Substitutions in an antibody Fv directed at phosphoglycolate phosphatase

A protein surface that mixes acidic, basic and nonpolar side chains poses an awkward chemical problem: a binder must replace the water it strips from polar groups, and a charge that suits one residue may repel its neighbour. The site considered here, on phosphoglycolate phosphatase, was such a surface. Nothing was measured experimentally; all structures and binding effects were computed predictions.

Target sequence: MKIEAIVFDVDGVLLDSFESWYTSFNQTLIEFGKEPVTKETYREIFWGPSVEEDLKRYNLGKDAVEAALRNQRNAVHLMKLHEKVHETLDSLKDFKLGVATNTPRINLDRTFNYFDLYKYFDVVMCLDDVERPKPYPDMLLKASELLKVPIENMVFIGDTDSDMAAAKGAGCQFIGIKIGDKKVNGIKDLLPILYS

Starting Fv: VH: QVQLQQSGPRLVRPSQTLSLTCAISGDSVLSPNVSWSWIRQSPSRGLEWLGRTGKSSYWGNEYAVSVKSRITVNPDTSRNQFTLQLNSVTPEDTALYYCARASFLRNEPGFQYWGQGTLVTVSS VL: QSALTQPASVSGSPGQSITISCTGTSSDIGGSNLVTWYQQHPDKAPKVLLYYVNERASGVSSRFSGSKSGNTASLTISGLQAEDQADYHCSSLTDSLYWVFGGGTKLTVL

Modelled complex:
Amino acid sequence: MKIEAIVFDVDGVLLDSFESWYTSFNQTLIEFGKEPVTKETYREIFWGPSVEEDLKRYNLGKDAVEAALRNQRNAVHLMKLHEKVHETLDSLKDFKLGVATNTPRINLDRTFNYFDLYKYFDVVMCLDDVERPKPYPDMLLKASELLKVPIENMVFIGDTDSDMAAAKGAGCQFIGIKIGDKKVNGIKDLLPILYS
Amino acid sequence: QVQLQQSGPRLVRPSQTLSLTCAISGDSVLSPNVSWSWIRQSPSRGLEWLGRTGKSSYWGNEYAVSVKSRITVNPDTSRNQFTLQLNSVTPEDTALYYCARASFLRNEPGFQYWGQGTLVTVSS
Amino acid sequence: QSALTQPASVSGSPGQSITISCTGTSSDIGGSNLVTWYQQHPDKAPKVLLYYVNERASGVSSRFSGSKSGNTASLTISGLQAEDQADYHCSSLTDSLYWVFGGGTKLTVL
Repeated sequence: MKIEAIVFDVDGVLLDSFESWYTSFNQTLIEFGKEPVTKETYREIFWGPSVEEDLKRYNLGKDAVEAALRNQRNAVHLMKLHEKVHETLDSLKDFKLGVATNTPRINLDRTFNYFDLYKYFDVVMCLDDVERPKPYPDMLLKASELLKVPIENMVFIGDTDSDMAAAKGAGCQFIGIKIGDKKVNGIKDLLPILYS
Repeated sequence: QVQLQQSGPRLVRPSQTLSLTCAISGDSVLSPNVSWSWIRQSPSRGLEWLGRTGKSSYWGNEYAVSVKSRITVNPDTSRNQFTLQLNSVTPEDTALYYCARASFLRNEPGFQYWGQGTLVTVSS
Repeated sequence: QSALTQPASVSGSPGQSITISCTGTSSDIGGSNLVTWYQQHPDKAPKVLLYYVNERASGVSSRFSGSKSGNTASLTISGLQAEDQADYHCSSLTDSLYWVFGGGTKLTVL
């Protein structure tokens, strides 16, 4: 079995984005007359679901979703690249490289322009590009099609149960950031595994 | 092979709406990794990006600030094309109009595919 | 008027090298590596020469090269040839996700 393509999640894999999303979510709650939540509550309840699902818990609709996404775009400065992301991606250029994220395209575009990440990838799949986001396999299957790589020769790098479920449903390989049967501590540790 | 074919009027009167169409072959207006733009060119302003559309209607389109109050760019999925509507035109809108496909990806960044261009004159 | 500043014209003789500058701000050239150069012959649509500052598009001669320092990008054409006579445009994607272009540079080959 050989790997021809590597597909990455973004949040928690390429980027430490918790502060950016936490700050923008609370800013949105305050704008819509709700009480902000603690980091512990955000991490436990609101970090996994989509922004839309989170805001539905407050009986907030599309206007609040748009505000949260705009607030996050204005908070990209609170994000950090994980250690050695640029160097690692550059060292993997012999593979086809992709992205599969539940982040909306407009937010991803702001973030990727800020960190100069587009230049590494042959395909980028966002929330907008599929009917069913992760944990469904749809993004990974579409990425395989666009990359022209058999799904079994593709590996997905993720950090959540949703990522693992998407990979399992698609039939591609999975390497977890601190999660799953095959895992690493950070993206910088992928080279020995992918080149072994 | 991706090709862009433009159509629309070449003469428009002041205060009317300029409407252009860009038909796409070799790709889909719904393609997830690209956006579809209108760009115009005049001797005085050079190339000027006007705006774009993409797959998602949830996040909306993006338009240049200079024309944002007058412009709409819409996909037409049934005909695999996209359109420009520029309202309330003046002689300053006289230009060579291009449609173009943009990507940010590793091997296809920027505007690598352009339509043939349509010279639009705004005059009485 | 244009967001990026280019010289209006440059000239050179066959075999010489020339450089065209493109100056912007930290919001475009300075803050982004998505700097793209276009060549445009009369009555033709622009054609990508370079992207990501210095990556050549398919089929583009190695005589074309690019660089960036601070808020200024540069296109260098070495070994000038008659067919290099054209207009040259720079562009960048801003941090607000707008595309901006330079005013264009007319290259004359003497």

Residues were numbered sequentially along each chain, not by an antibody convention. Each mutant was made from, and compared with, the best design so far, called the baseline.

With heavy-chain S57R/F104Y, predicted binding to the target was greatly improved. The starting Fv could not be placed reliably on the target, so there were no earlier contacts to compare. In the mutant, heavy-chain R57 in CDR-H2 formed a salt bridge with target E52, and heavy-chain Y104 in CDR-H3 rested against target D109 and Y118. Charge pairing and a ring able to tolerate polar surroundings were both plausible contributors, but neither substitution was tested alone. Both entered the baseline.

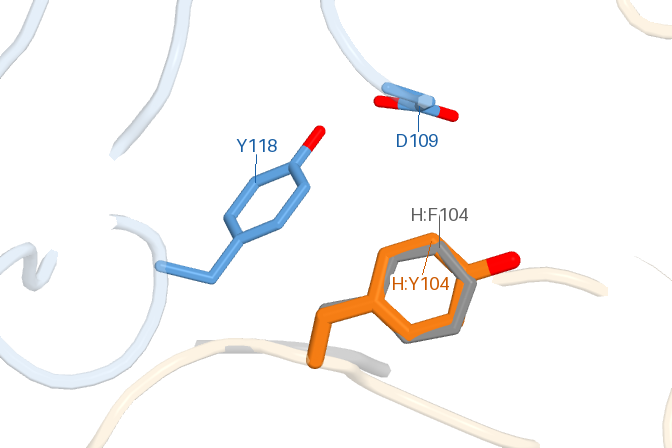
Heavy-chain F104Y, with the old side chain in gray, the new one in orange, and target D109 and Y118 in blue. The close-ups each come from a single predicted structure, whose polar contacts are dashed; a bond that most other predictions lack is treated as absent in the text.

Upon heavy-chain G54F, the complex was predicted to form less readily. This CDR-H2 glycine had made no persistent contact. The phenylalanine lay against target R105, and heavy-chain R57 gained packing with target D128, but heavy-chain N33, S56 and Y58 lost contacts with target V123, D128 and L69, respectively. Accommodating the ring may have shifted the surrounding loops, and glycine was retained.

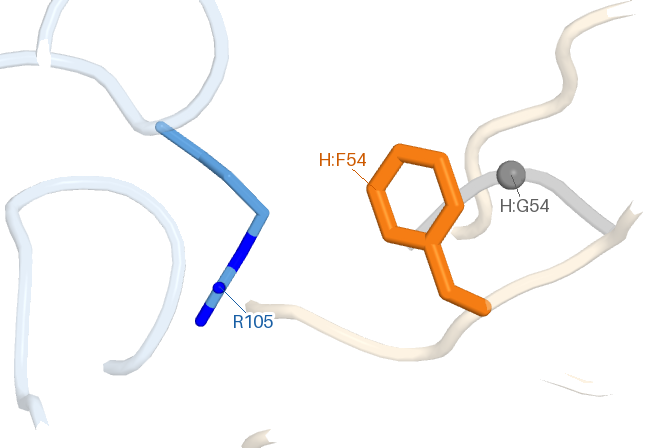
Heavy-chain G54F beside target R105, with the old binder laid onto the new pose.

When heavy-chain N107R was tried, modelled binding dropped. The CDR-H3 asparagine's hydrogen bond to target D122 became a salt bridge, while heavy-chain R57 exchanged its salt bridge with target E52 for a hydrogen bond to the backbone of target V130. The new ion pair apparently did not repay the cost of fitting a longer side chain, so asparagine stayed.

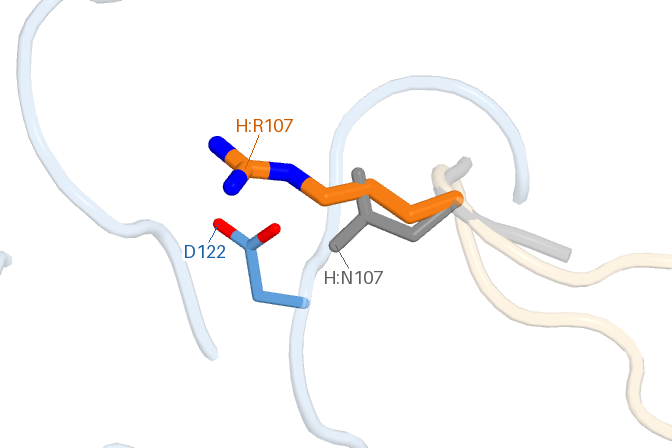
Heavy-chain N107R beside target D122.

Heavy-chain K55R was predicted to be detrimental to binding relative to the baseline. The CDR-H2 lysine had packed against target R105 despite their shared positive charge. Arginine gained a salt bridge with target D129 but lost that packing and remained near R105. Repulsion without the compensating contact may have mattered in this setting, although the contacts did not settle the cause. The baseline was unchanged.

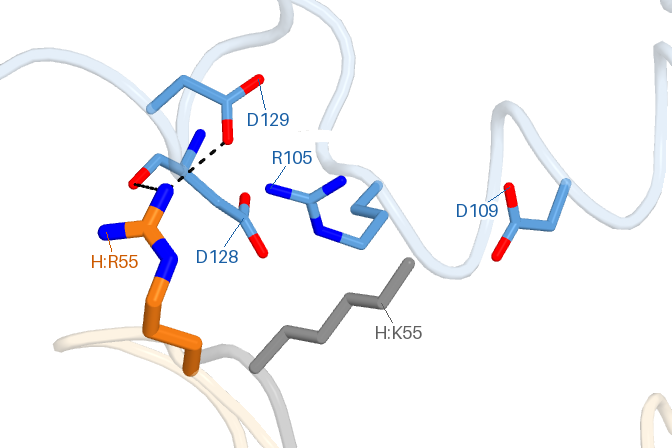
Heavy-chain K55R with target R105, D109, D128 and D129.

With light-chain N33D in place, binding was expected to improve. The CDR-L1 asparagine had touched and hydrogen-bonded to target D116. Aspartate kept the packing, bonded to D116 through its own backbone and added a salt bridge with target K119, while light-chain L97 gained contact with target N113. Attraction to the lysine presumably outweighed the proximity of two carboxylates. The substitution was carried forward.

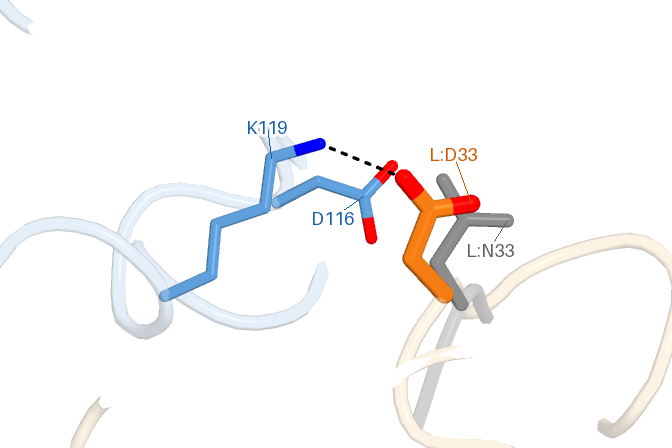
Light-chain N33D with target D116 and K119.

Upon light-chain S32E, the modelled complex formed far less readily. The CDR-L1 serine had hydrogen-bonded to target N113, whereas the mutant had no dependable binding orientation. Glutamate may have been too long for that bond, or may have added too much negative charge near light-chain D33 and target D116. Serine was kept.

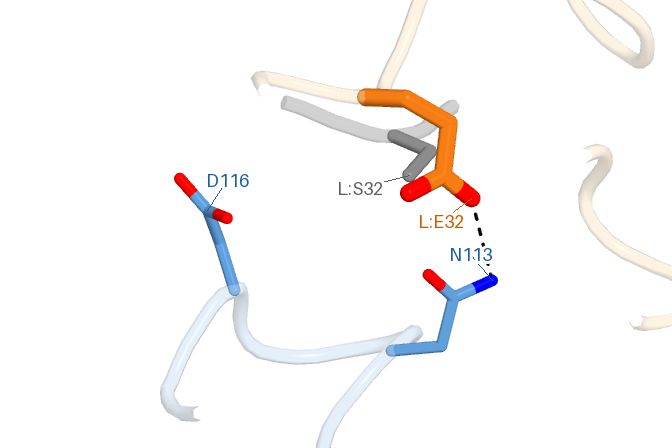
Light-chain S32E with target N113 and D116.

When heavy-chain Q112E was tried together with light-chain G31L, computed binding fell sharply. Heavy-chain position 112, in CDR-H3, had no lasting target contact before or after. In CDR-L1, the glycine had grazed target N113 and the leucine made no steady contact, while light-chain Y52 lost its hydrogen bond to the backbone of target K119. These small changes did not explain so large a decline, and the pair was discarded.

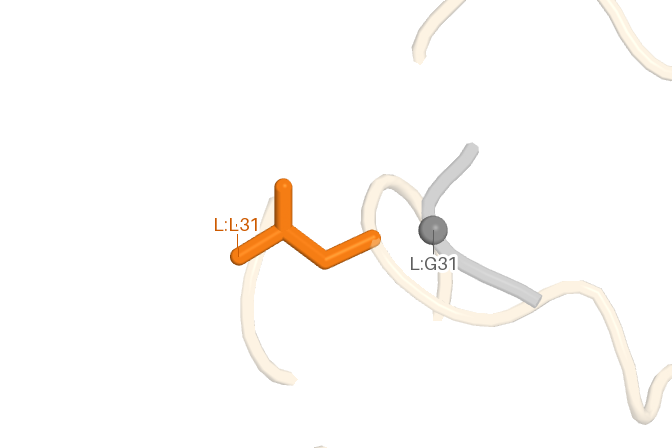
Light-chain G31L, with no target residue near enough to be drawn.

Heavy-chain N33R was predicted to be strongly detrimental to binding. The CDR-H1 asparagine had lain against target V123 and hydrogen-bonded to the backbone of target V124, both in a strand. With arginine, the Fv could no longer be positioned with confidence. A short amide probably fitted the strand in a way that a long, charged side chain could not, and it was retained.

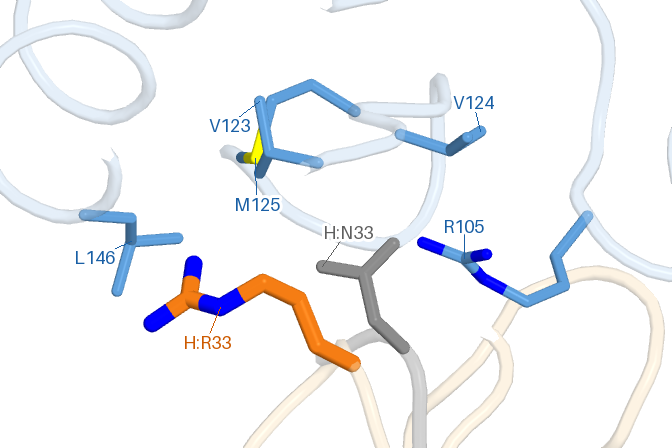
Heavy-chain N33R laid onto the earlier design's pose, with target R105, V123, V124, M125 and L146.

With heavy-chain S35Y, predicted binding improved. The CDR-H1 serine had not consistently reached the target, whereas tyrosine packed against target R105 and D109 and hydrogen-bonded to the latter. Contacts with target D128 passed from heavy-chain S56 to R57, and heavy-chain K55 came near the like charge of target K142. The ring probably filled a gap while carrying its hydroxyl to the carboxylate. This mutant became the baseline.

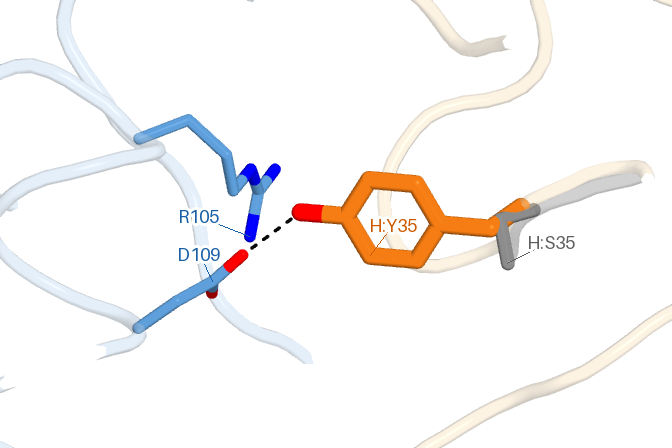
Heavy-chain S35Y with target R105 and D109.

Upon heavy-chain S103T, the complex was predicted to form about as readily as before. Neither residue at this CDR-H3 position engaged the target steadily, which may explain why the extra methyl group mattered little. Heavy-chain R57 lost its bond to the backbone of target V130, and heavy-chain Y58 its contact with target L127, without evident cost. The baseline stood.

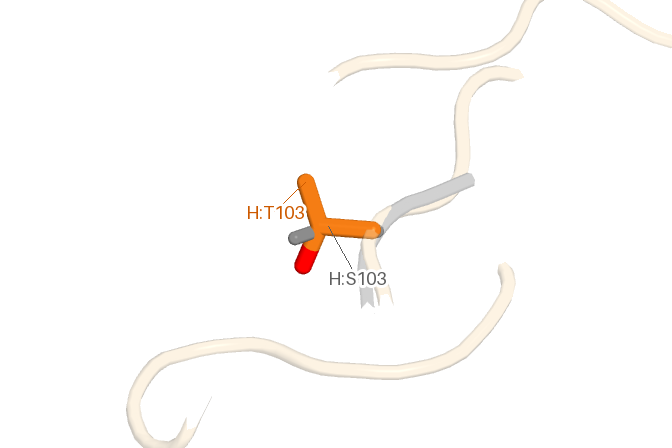
Heavy-chain S103T, with no target residue close enough to be shown.

When light-chain G31L was tried alone, modelled binding held roughly steady. Glycine had brushed target N113 and D116, and leucine brushed only D116. Light-chain Y52 and L97 lost contacts with target K119 and R110, respectively, perhaps offset by new ones from light-chain D33 to target K119 and from heavy-chain K55 to target R105. The result suggested that heavy-chain Q112E, or the combination, had caused the earlier decline, although the baseline had since changed. Leucine was not adopted.

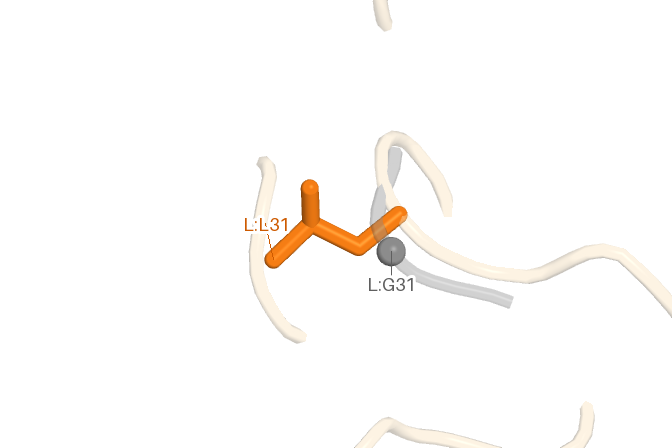
Light-chain G31L, with no target residue within drawing distance.

Heavy-chain Y104I/R106N was expected to be highly detrimental to binding. In CDR-H3, isoleucine kept the tyrosine's contact with target Y118 but not with D109. Asparagine preserved the backbone pairing with target F121, but lost the arginine's bond to the backbone of target F95 and reduced the salt bridge with target D122 to a hydrogen bond. Contacts around target R105 and D128 also rearranged. The loss of aromatic surface, reach or charge could each have contributed, and neither substitution was kept.

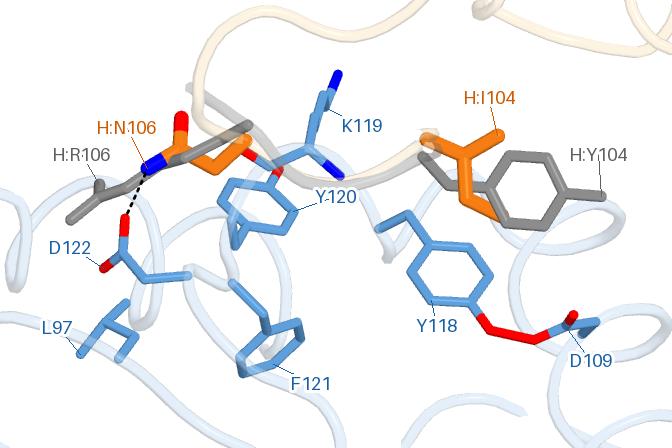
Heavy-chain Y104I/R106N with target L97, D109, Y118, K119, Y120, F121 and D122.

With heavy-chain Y58F, predicted binding was essentially untouched. The CDR-H2 ring lost its hydrogen bond to target E52 but still nestled among target V65, L69, P104 and L127, while other contacts with target R105 and D128 were exchanged. Nonpolar packing therefore seemed to matter more here than the hydroxyl. Tyrosine remained in the baseline.

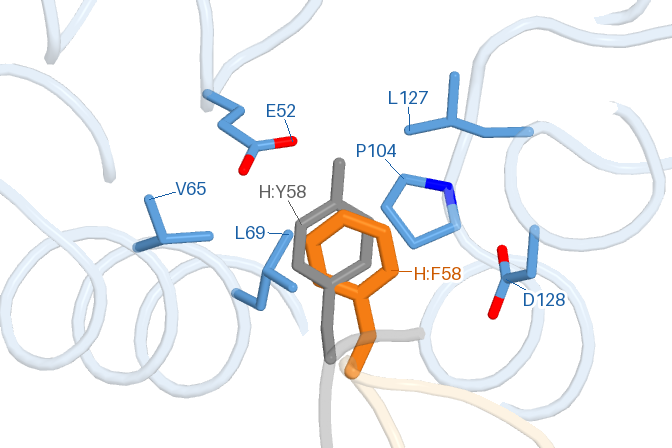
Heavy-chain Y58F with target E52, V65, L69, P104, L127 and D128.

Upon heavy-chain K55R combined with light-chain G31L, the modelled complex formed about as readily as the baseline's. Arginine, like the lysine, lay near target K142, but also touched target D129 and bonded to the backbone of target D128. Heavy-chain S56 regained its bond to D128, and the leucine only skimmed target D116. Unlike the earlier heavy-chain R55, this one was not close to the charge of target R105, possibly explaining the milder outcome. The pair was not carried forward.

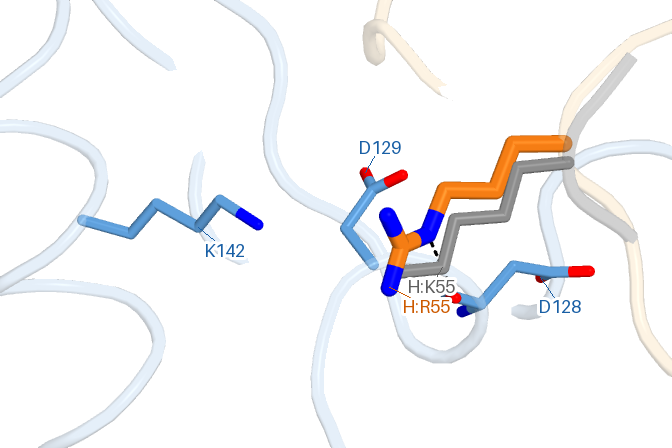
Heavy-chain K55R with target D128, D129 and K142.

The best design overall combined heavy-chain S35Y/S57R/F104Y with light-chain N33D. It was predicted to bind far better than the starting Fv, with a confidently modelled interface.

Final Fv: VH: QVQLQQSGPRLVRPSQTLSLTCAISGDSVLSPNVYWSWIRQSPSRGLEWLGRTGKSRYWGNEYAVSVKSRITVNPDTSRNQFTLQLNSVTPEDTALYYCARASYLRNEPGFQYWGQGTLVTVSS VL: QSALTQPASVSGSPGQSITISCTGTSSDIGGSDLVTWYQQHPDKAPKVLLYYVNERASGVSSRFSGSKSGNTASLTISGLQAEDQADYHCSSLTDSLYWVFGGGTKLTVL

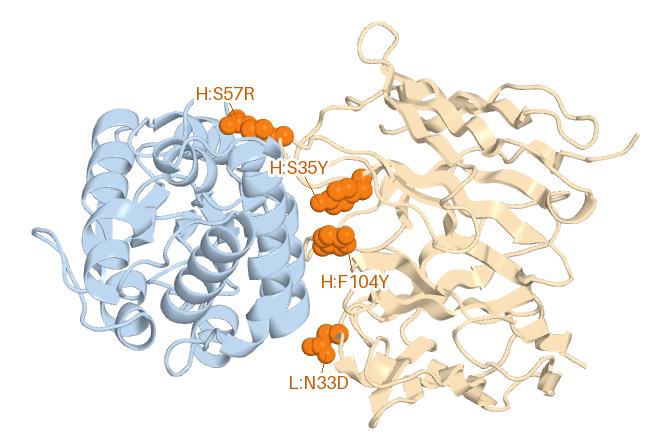
The whole final complex, with the target in pale blue, the binder in pale orange, and side chains that differ from the start as orange spheres.

The predictions favored aromatic side chains against the target's helices: tyrosine at heavy-chain 35 for target R105 and D109, and either tyrosine or phenylalanine at heavy-chain 58 for the nonpolar patch around target L69. They also favored heavy-chain Y104 against target D109 and Y118, heavy-chain R106 at target D122, and heavy-chain R57, which ended up bonding to the backbone of target L127 and V130 rather than to E52. The evidence for those three came only from paired substitutions.

Elsewhere, the predictions preferred short polar residues: heavy-chain N33 for the backbone of target V124, heavy-chain N107 for target D122, light-chain S32 for target N113, and light-chain D33 for target K119. They argued against a bulky ring at heavy-chain 54, arginine at heavy-chain 33 or 107, and glutamate at light-chain 32 or, less certainly, heavy-chain 112. Arginine at heavy-chain 55 offered no advantage. A new salt bridge alone was no assurance of better predicted binding, particularly when existing contacts were lost in making it.